Side-chain requirements of a minibinder against GreA

A protein surface that mixes hydrocarbon with charge poses a double problem: a partner must cover the nonpolar groups without stripping water from charges it cannot compensate. The site considered here, on transcription elongation factor GreA from the Parcubacteria group, has this mixed character, and its partner is a helical minibinder of 73 residues. All structures and effects on binding are computed, not measured.

Target sequence: MGNQYFSKEGLEKLKEELQHRTDVLRPEIAQRIKEAKEQGDLTENAEFDAAKEAQSMNEGRIEGIRKILESAVIIKEGGAKHNIVGIGCTVEVESSGKRKKFVIVGVTESDPSKGLISNESPIGKALLGRKKGDVIKVSTPKGEMEYKIIDIK

Starting binder sequence: SNMTEEELEREIFRLILEVLLFLIVDRTKKVKSPRKRRKYMREARRIKRAFKRDPSEPLLEVAQALLREVRAQ

This is the structural model for those sequences.
């Protein structure tokens, strides 16, 4: 049983993302693959390779959302709660007097340089289930870091 | 005035169920048997109607189980 925390805002963002990836990106990527196949030898076709990678990433995120919801167990406190950090949330934190924003995403969508952190990363795990004002400690390559949650959107 | 905790909880359950049903429908498109596709669509509609009448955690578990069944096809 996993502790899956759902905020209203996070769920709305997940629904919007799922619709976008299914209704917009999936057909768009399929068209890229079709066009690349029509242009030549697939074994040495850079656009075909790029389009297949984009497809893998997009379908991987859709599958990640499915896994989260398929096996989610609603916590006894009535399940998802308003204003807690959940998957899909944007979290503003303060560390050493500086503010940062993180978006909690699945592993295949993570890009720490853009503030997209995995729900399975140390930072992501530490943030999930927290509320505005909470202080967390996370081990990073540079040592232990302390973050205060300033806002959750 | 402010939304009650019960109203917020019901709204959150509604959103979760909507996403689950969306995923069920999306995955059902890949099921090869027309008979099974019709079955799964009927079951998804039944869950949606039941939720409109009385949202509950058992409906979420039923939807989760259906998604697993459809995926296994």
């Amino acid at each position: 049983m996993g502790n899956q925390y759902f905020s209203k805002e996070g769920l709305e963002k997940l629904k919007e993302e799922l619709q976008h990836r299914t209704d917009v990106l999936r057909p768009e990527i399929a068209q890229r693959i079709k066009e690349a196949k029509e242009q030549g030898d697939l074994t040495e076709n850079a656009e075909f390779d790029a389009a297949k990678e984009a497809q893998s990433m997009n379908e991987g995120r859709i599958e990640g959302i499915r896994k989260i919801l398929e096996s989610a167990v609603i916590i006894k406190e009535g399940g998802a709660k308003h204003n807690i950090v959940g998957i899909g949330c944007t979290v503003e934190v303060e560390s050493s007097g500086k503010r940062k924003k993180f978006v909690i995403v699945g592993v295949t969508e993570s890009d720490p340089s853009k503030g997209l952190i995995s729900n399975e990363s140390p930072i992501g795990k530490a943030l999930l289930g927290r509320k505005k004002g909470d202080v967390i400690k996370v081990s990073t390559p540079k040592g232990e870091m302390e973050y205060k949650i300033i806002d959750i959107k | 005035s402010n939304m009650t905790e019960e109203e917020l909880e019901r709204e959150i359950f509604r959103l979760i169920l909507e996403v689950l049903l969306f995923l069920i429908v999306d995955r059902t498109k890949k099921v090869k048997s027309p008979r099974k596709r019709r079955k799964y669509m009927r079951e998804a509609r039944r869950i949606k109607r039941a939720f409109k009448r009385d949202p509950s955690e058992p409906l979420l578990e039923v939807a989760q189980a259906l998604l697993r069944e459809v995926r296994a096809q």

Each mutant is built from and compared with the baseline, the best design so far. Replacements always refer to the binder.

The p.Arg68Tyr mutant is predicted to associate with the target less readily than the starting baseline. Arg68, in the binder's third helix, lies against target Glu70 and shares hydrogen bonds with it through backbone groups. A rigid ring may be unable to reproduce this arrangement, although the mutant cannot be placed reliably on the target.

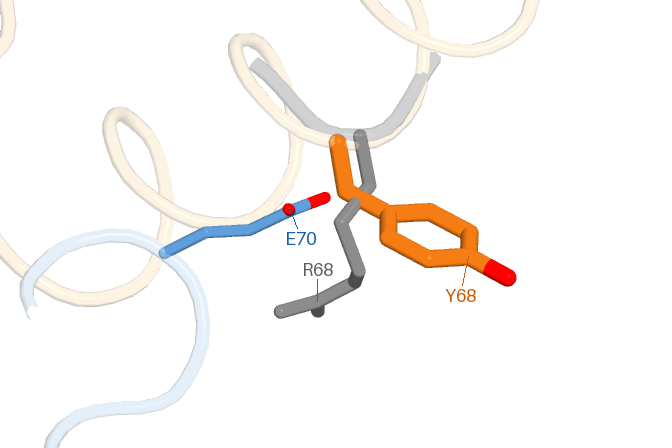
The p.Arg68Tyr replacement, overlaid on the baseline pose near target Glu70, with the old side chain gray, the new one orange and the target's residues blue. In every panel, a dashed line is a polar contact in that particular model; only those that persist from model to model count as bonds in the text.

Consider p.Phe22Leu. Predicted affinity rises greatly, and this mutant becomes the baseline. In the first helix, phenylalanine rests against target Leu18, Gln19 and Thr22; leucine keeps Leu18 and Gln19 and exchanges Thr22 for Lys15. Binder Leu15 and Ile16 also gain contact with target Lys8 and Leu69, respectively, while binder Leu8 and Ile12 lose target His82 and Ala80. The smaller side chain plausibly lets the whole helix settle better.

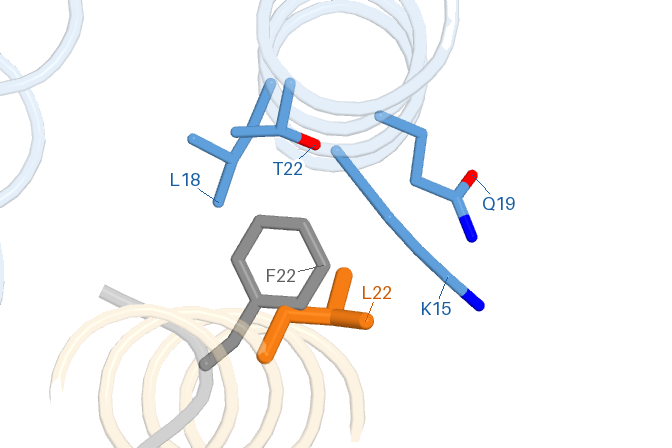
The p.Phe22Leu replacement with target Lys15, Leu18, Gln19 and Thr22.

Introducing p.Ile16Arg brings a steep decline in predicted binding. Ile16, in the first helix, occupies a hydrophobic patch formed by target Phe6, Leu11, Leu69 and Ile74. The mutant has no dependable bound structure, probably because this patch offers nothing to offset burial of a charge.

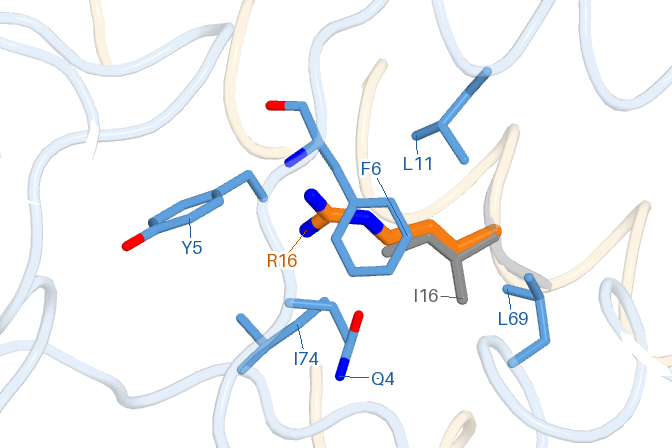
An overlay of p.Ile16Arg on the baseline pose, with target Phe6, Leu11, Leu69 and Ile74.

The p.Leu60Val mutant is expected to associate more readily and is carried forward. Leu60, in the third helix, touches target Ile74, whereas valine makes no persistent contact. Elsewhere, binder Glu18 gains packing against target Lys15 as binder Leu22 loses it, binder Leu67 loses target Arg66, and binder Lys30 no longer lies near target Arg26. Relief of that repulsion may contribute, but the local contacts do not explain the gain.

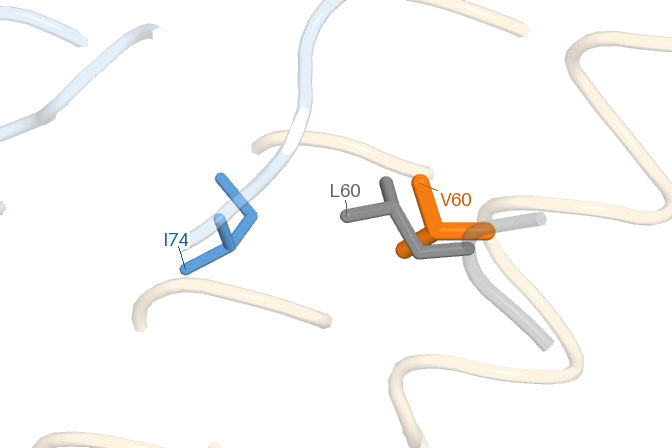
The p.Leu60Val replacement with target Ile74.

Consider next p.Leu67Glu, for which computed affinity falls far below the baseline. Leu67, in the third helix, leans on target Glu70. A carboxylate here would presumably repel that glutamate, though the mutant's placement is too uncertain to confirm this.

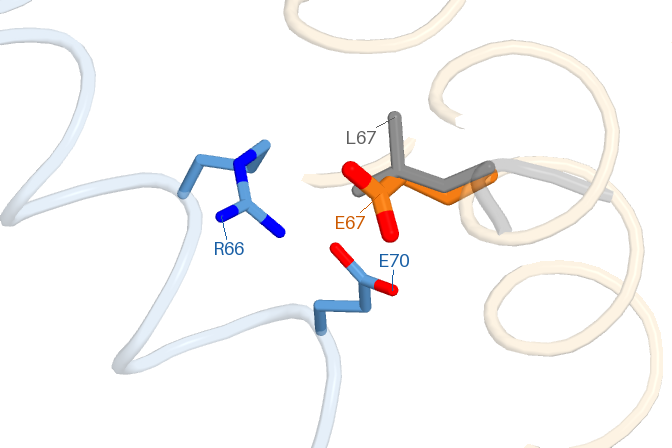
An overlay of p.Leu67Glu on the baseline pose, with target Arg66 and Glu70.

Introduce p.Val19Trp, and modelled binding declines sharply. Val19, in the first helix, fits against target Lys15 and Leu69. No convincing complex emerges with tryptophan, which suggests that the indole is too large for the space between the helices.

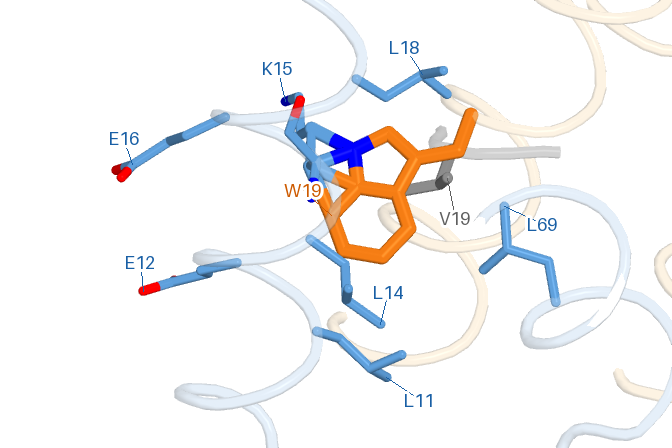
The p.Val19Trp replacement with target Leu11, Leu14, Lys15, Leu18 and Leu69.

The p.Leu23Arg mutant is predicted to associate far less readily than the baseline. Leu23, a turn further along the first helix, contacts target Leu18 and Arg66. Arginine would put a positive charge beside both a hydrocarbon and another positive charge, a likely reason why no reliable binding geometry appears.

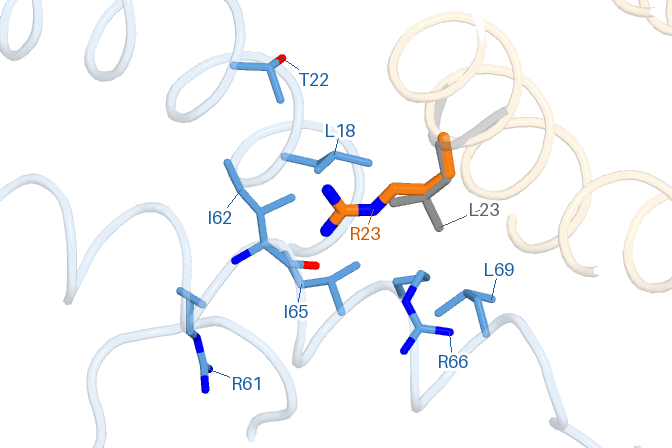
An overlay of p.Leu23Arg on the baseline pose, with target Leu18, Ile62, Ile65, Arg66 and Leu69.

Take the pair p.Glu9Asn/p.Val19Trp. Expected affinity is greatly lowered, and the binder's position becomes uncertain. Within the first helix, the pair removes the charge that forms a salt bridge with target Lys76 and enlarges the side chain facing target Lys15 and Leu69. Tryptophan alone already produces a large predicted loss, so the effect of asparagine cannot be separated.

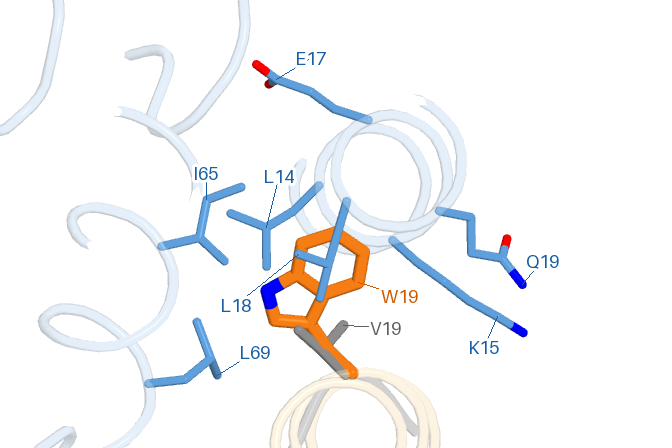
The p.Val19Trp replacement of the double mutant, overlaid on the baseline pose with target Leu14, Lys15, Leu18, Ile65 and Leu69.

Introducing p.Leu23Glu causes a large decline in computed binding. Glutamate could in principle pair with target Arg66, but it sacrifices leucine's nonpolar contact with target Leu18 and yields no trustworthy complex. Since both charges fare badly here, hydrophobic packing appears to be what matters.

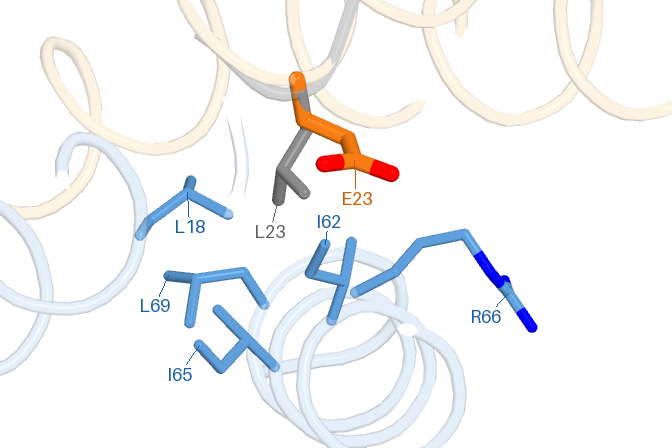
An overlay of p.Leu23Glu on the baseline pose, with target Leu18, Ile62, Ile65, Arg66 and Leu69.

The p.Glu11Trp mutant is modelled as associating far less readily than the baseline. Glu11, in the first helix, lies against target Lys8 and near the like charge of target Glu12. Removing that repulsion might seem helpful, yet the mutant finds no well-defined orientation. Bulk, or loss of a charge near the lysine, may be responsible; the contacts do not decide.

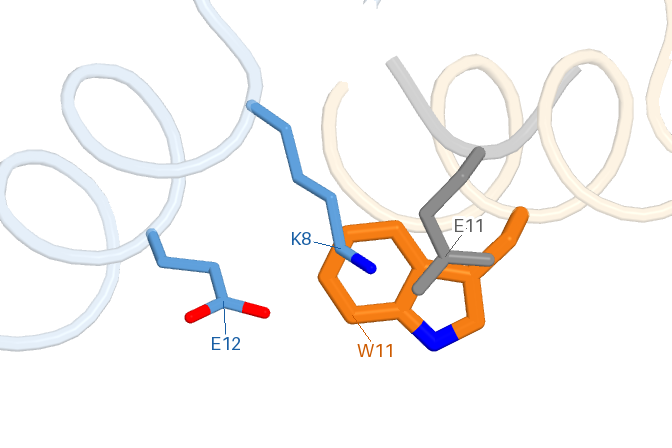
The p.Glu11Trp replacement with target Lys8 and Glu12.

Consider p.Leu22Ile. Predicted affinity is about the same, and the baseline keeps leucine. Both isomers contact target Leu18 and Gln19, so this position seems tolerant of where a medium-sized aliphatic side chain branches.

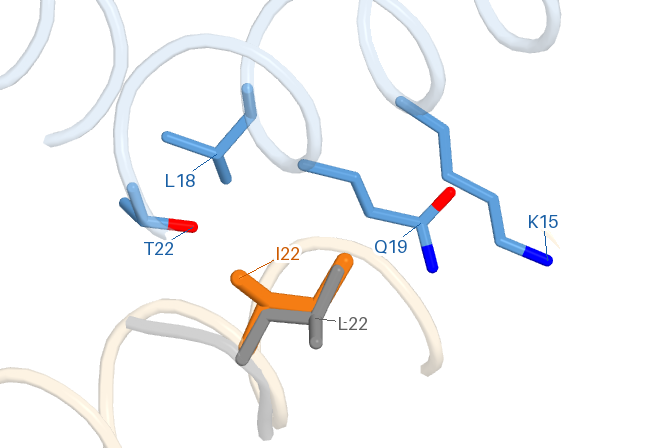
The p.Leu22Ile replacement with target Lys15, Leu18, Gln19 and Thr22.

Introduce p.Glu57Gln, and there is no appreciable shift in computed binding, so glutamate stays. This third-helix position trades a salt bridge with target Lys76 for packing against target Ile74. The interactions may be of similar value, or both may contribute little.

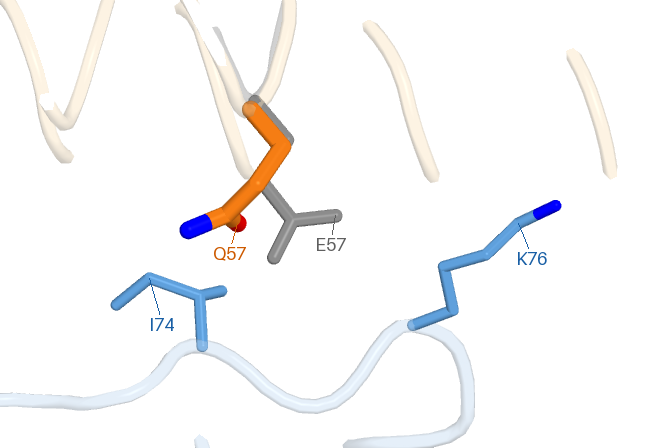
The p.Glu57Gln replacement with target Ile74 and Lys76.

The p.Arg68His mutant is expected to associate less readily than the baseline. Histidine still touches and hydrogen-bonds to target Glu70, but arginine's bond to that residue's backbone is lost. Binder Glu5 and Lys30 also approach the like charges of target Glu77 and Arg26, while binder Glu11 moves clear of target Glu12. Together with the tyrosine result, this suggests that arginine's reach suits the position better than a ring.

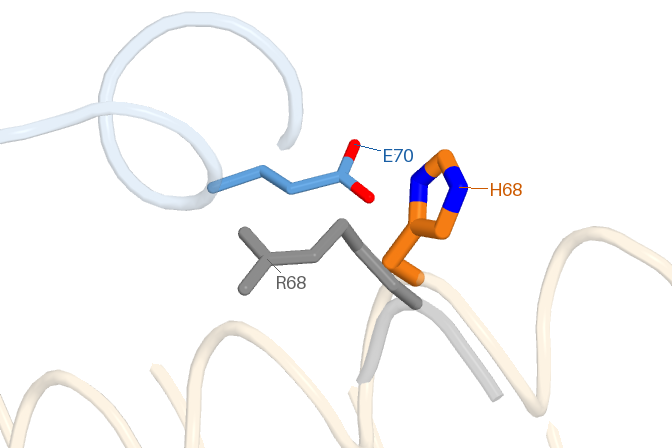
The p.Arg68His replacement with target Glu70.

Consider now p.Val19Glu, which greatly lowers predicted affinity. Valine's packing against target Lys15 and Leu69 gives way to an unresolved binding mode. Despite the nearby lysine, the carboxylate would probably be buried among the target's aliphatic side chains, at a high cost in desolvation.

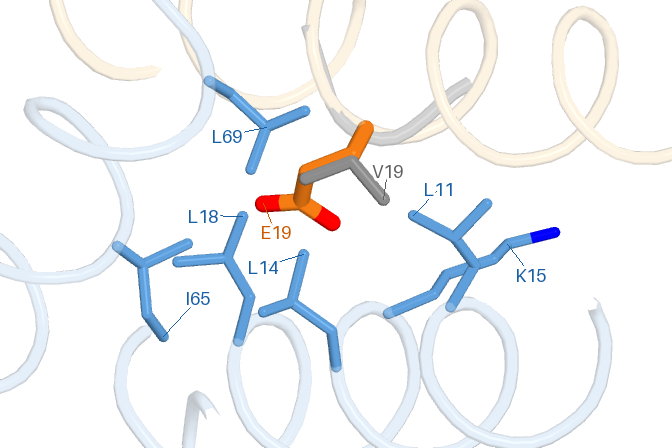
An overlay of p.Val19Glu on the baseline pose, with target Leu11, Leu14, Lys15, Leu18, Ile65 and Leu69.

Introducing p.Arg71Asp gives a decline in modelled binding. Arg71, in the third helix, forms a salt bridge with target Glu70 while resting against the like charge of target Arg66. Aspartate reverses this, pairing with Arg66 and facing repulsion from Glu70. Binder Leu23 and Arg27 gain contact with target Leu69 and Arg66, respectively, but binder Lys29 nears target Arg26, and binder Ile16 loses target Phe6 and Leu69. That loss of hydrophobic packing may outweigh the gains.

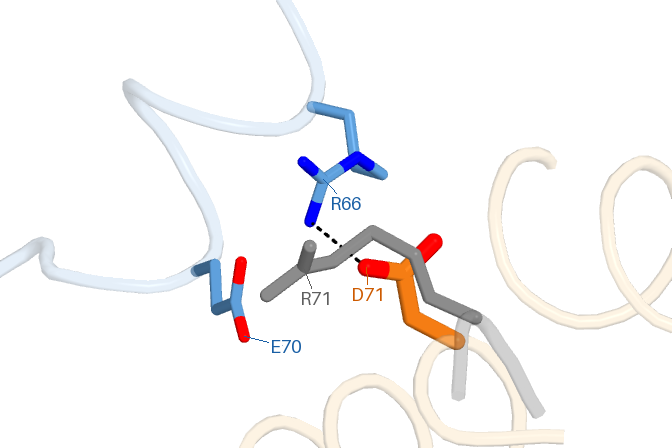
The p.Arg71Asp replacement with target Arg66 and Glu70.

The p.Val19Ile/p.Phe51Ala mutant is predicted to associate more readily than the baseline, and both replacements are kept. Isoleucine preserves the contacts with target Lys15 and Leu69 and also reaches target Leu11. Binder position 51, in the second helix, has no lasting target contact before or after. Better filling of the hydrophobic site is a reasonable inference, but neither replacement is tested alone, so neither can be given the credit.

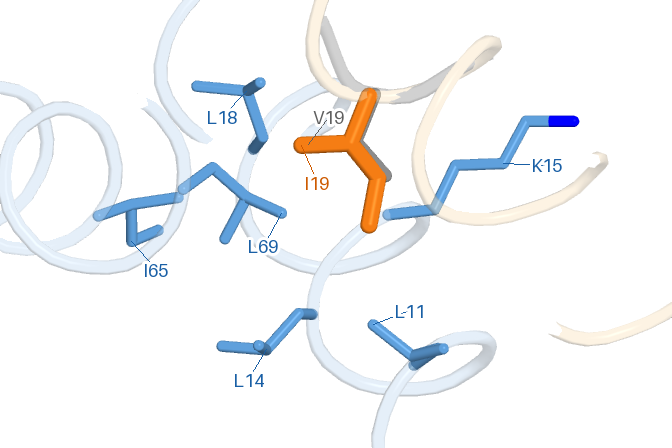
The p.Val19Ile replacement with target Leu11, Leu14, Lys15, Leu18, Ile65 and Leu69.

The best design overall carries p.Val19Ile/p.Phe22Leu/p.Phe51Ala/p.Leu60Val. It is predicted to bind far better than the starting binder, and its interface is modelled with confidence.

Final binder sequence: SNMTEEELEREIFRLILEILLLLIVDRTKKVKSPRKRRKYMREARRIKRAAKRDPSEPLVEVAQALLREVRAQ

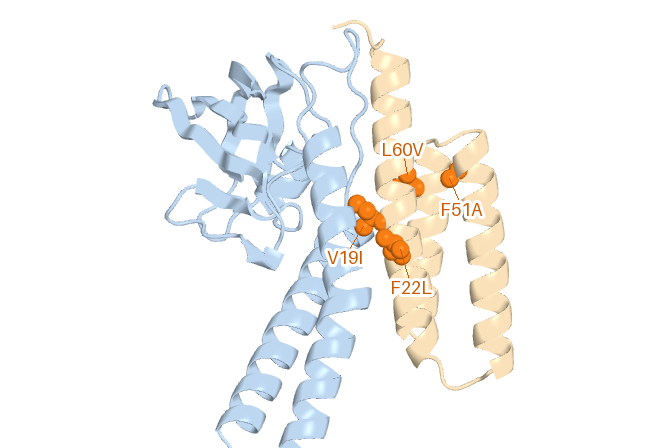
The whole final complex, with the target pale blue, the binder pale orange and side chains that differ from the start as orange spheres.

For this target, the predictions favor an aliphatic face on the binder's first helix. Ile12, Leu15, Ile16, Ile19, Leu20 and Leu23 together cover target Phe6, Leu11, Leu18, Leu69 and Ile74. Among the residues tried, binder position 16 prefers isoleucine, position 19 a compact branched hydrocarbon, position 22 leucine or isoleucine over phenylalanine, and position 23 leucine. Alongside them, binder Glu18 and Asp26 form salt bridges with target Lys15 and Arg26, although their value is untested.

On the binder's third helix, Gln64 hydrogen-bonds to the target backbone, and the predictions favor Leu67, Arg68 and Arg71 around target Glu70, with valine at position 60 and either glutamate or glutamine at 57. They disfavor the charges tried at binder positions 16, 19, 23 and 67, tryptophan at 11 or 19, rings at 68 and charge reversal at 71. A neighbouring opposite charge on the target appears to be insufficient reason to give up hydrophobic packing.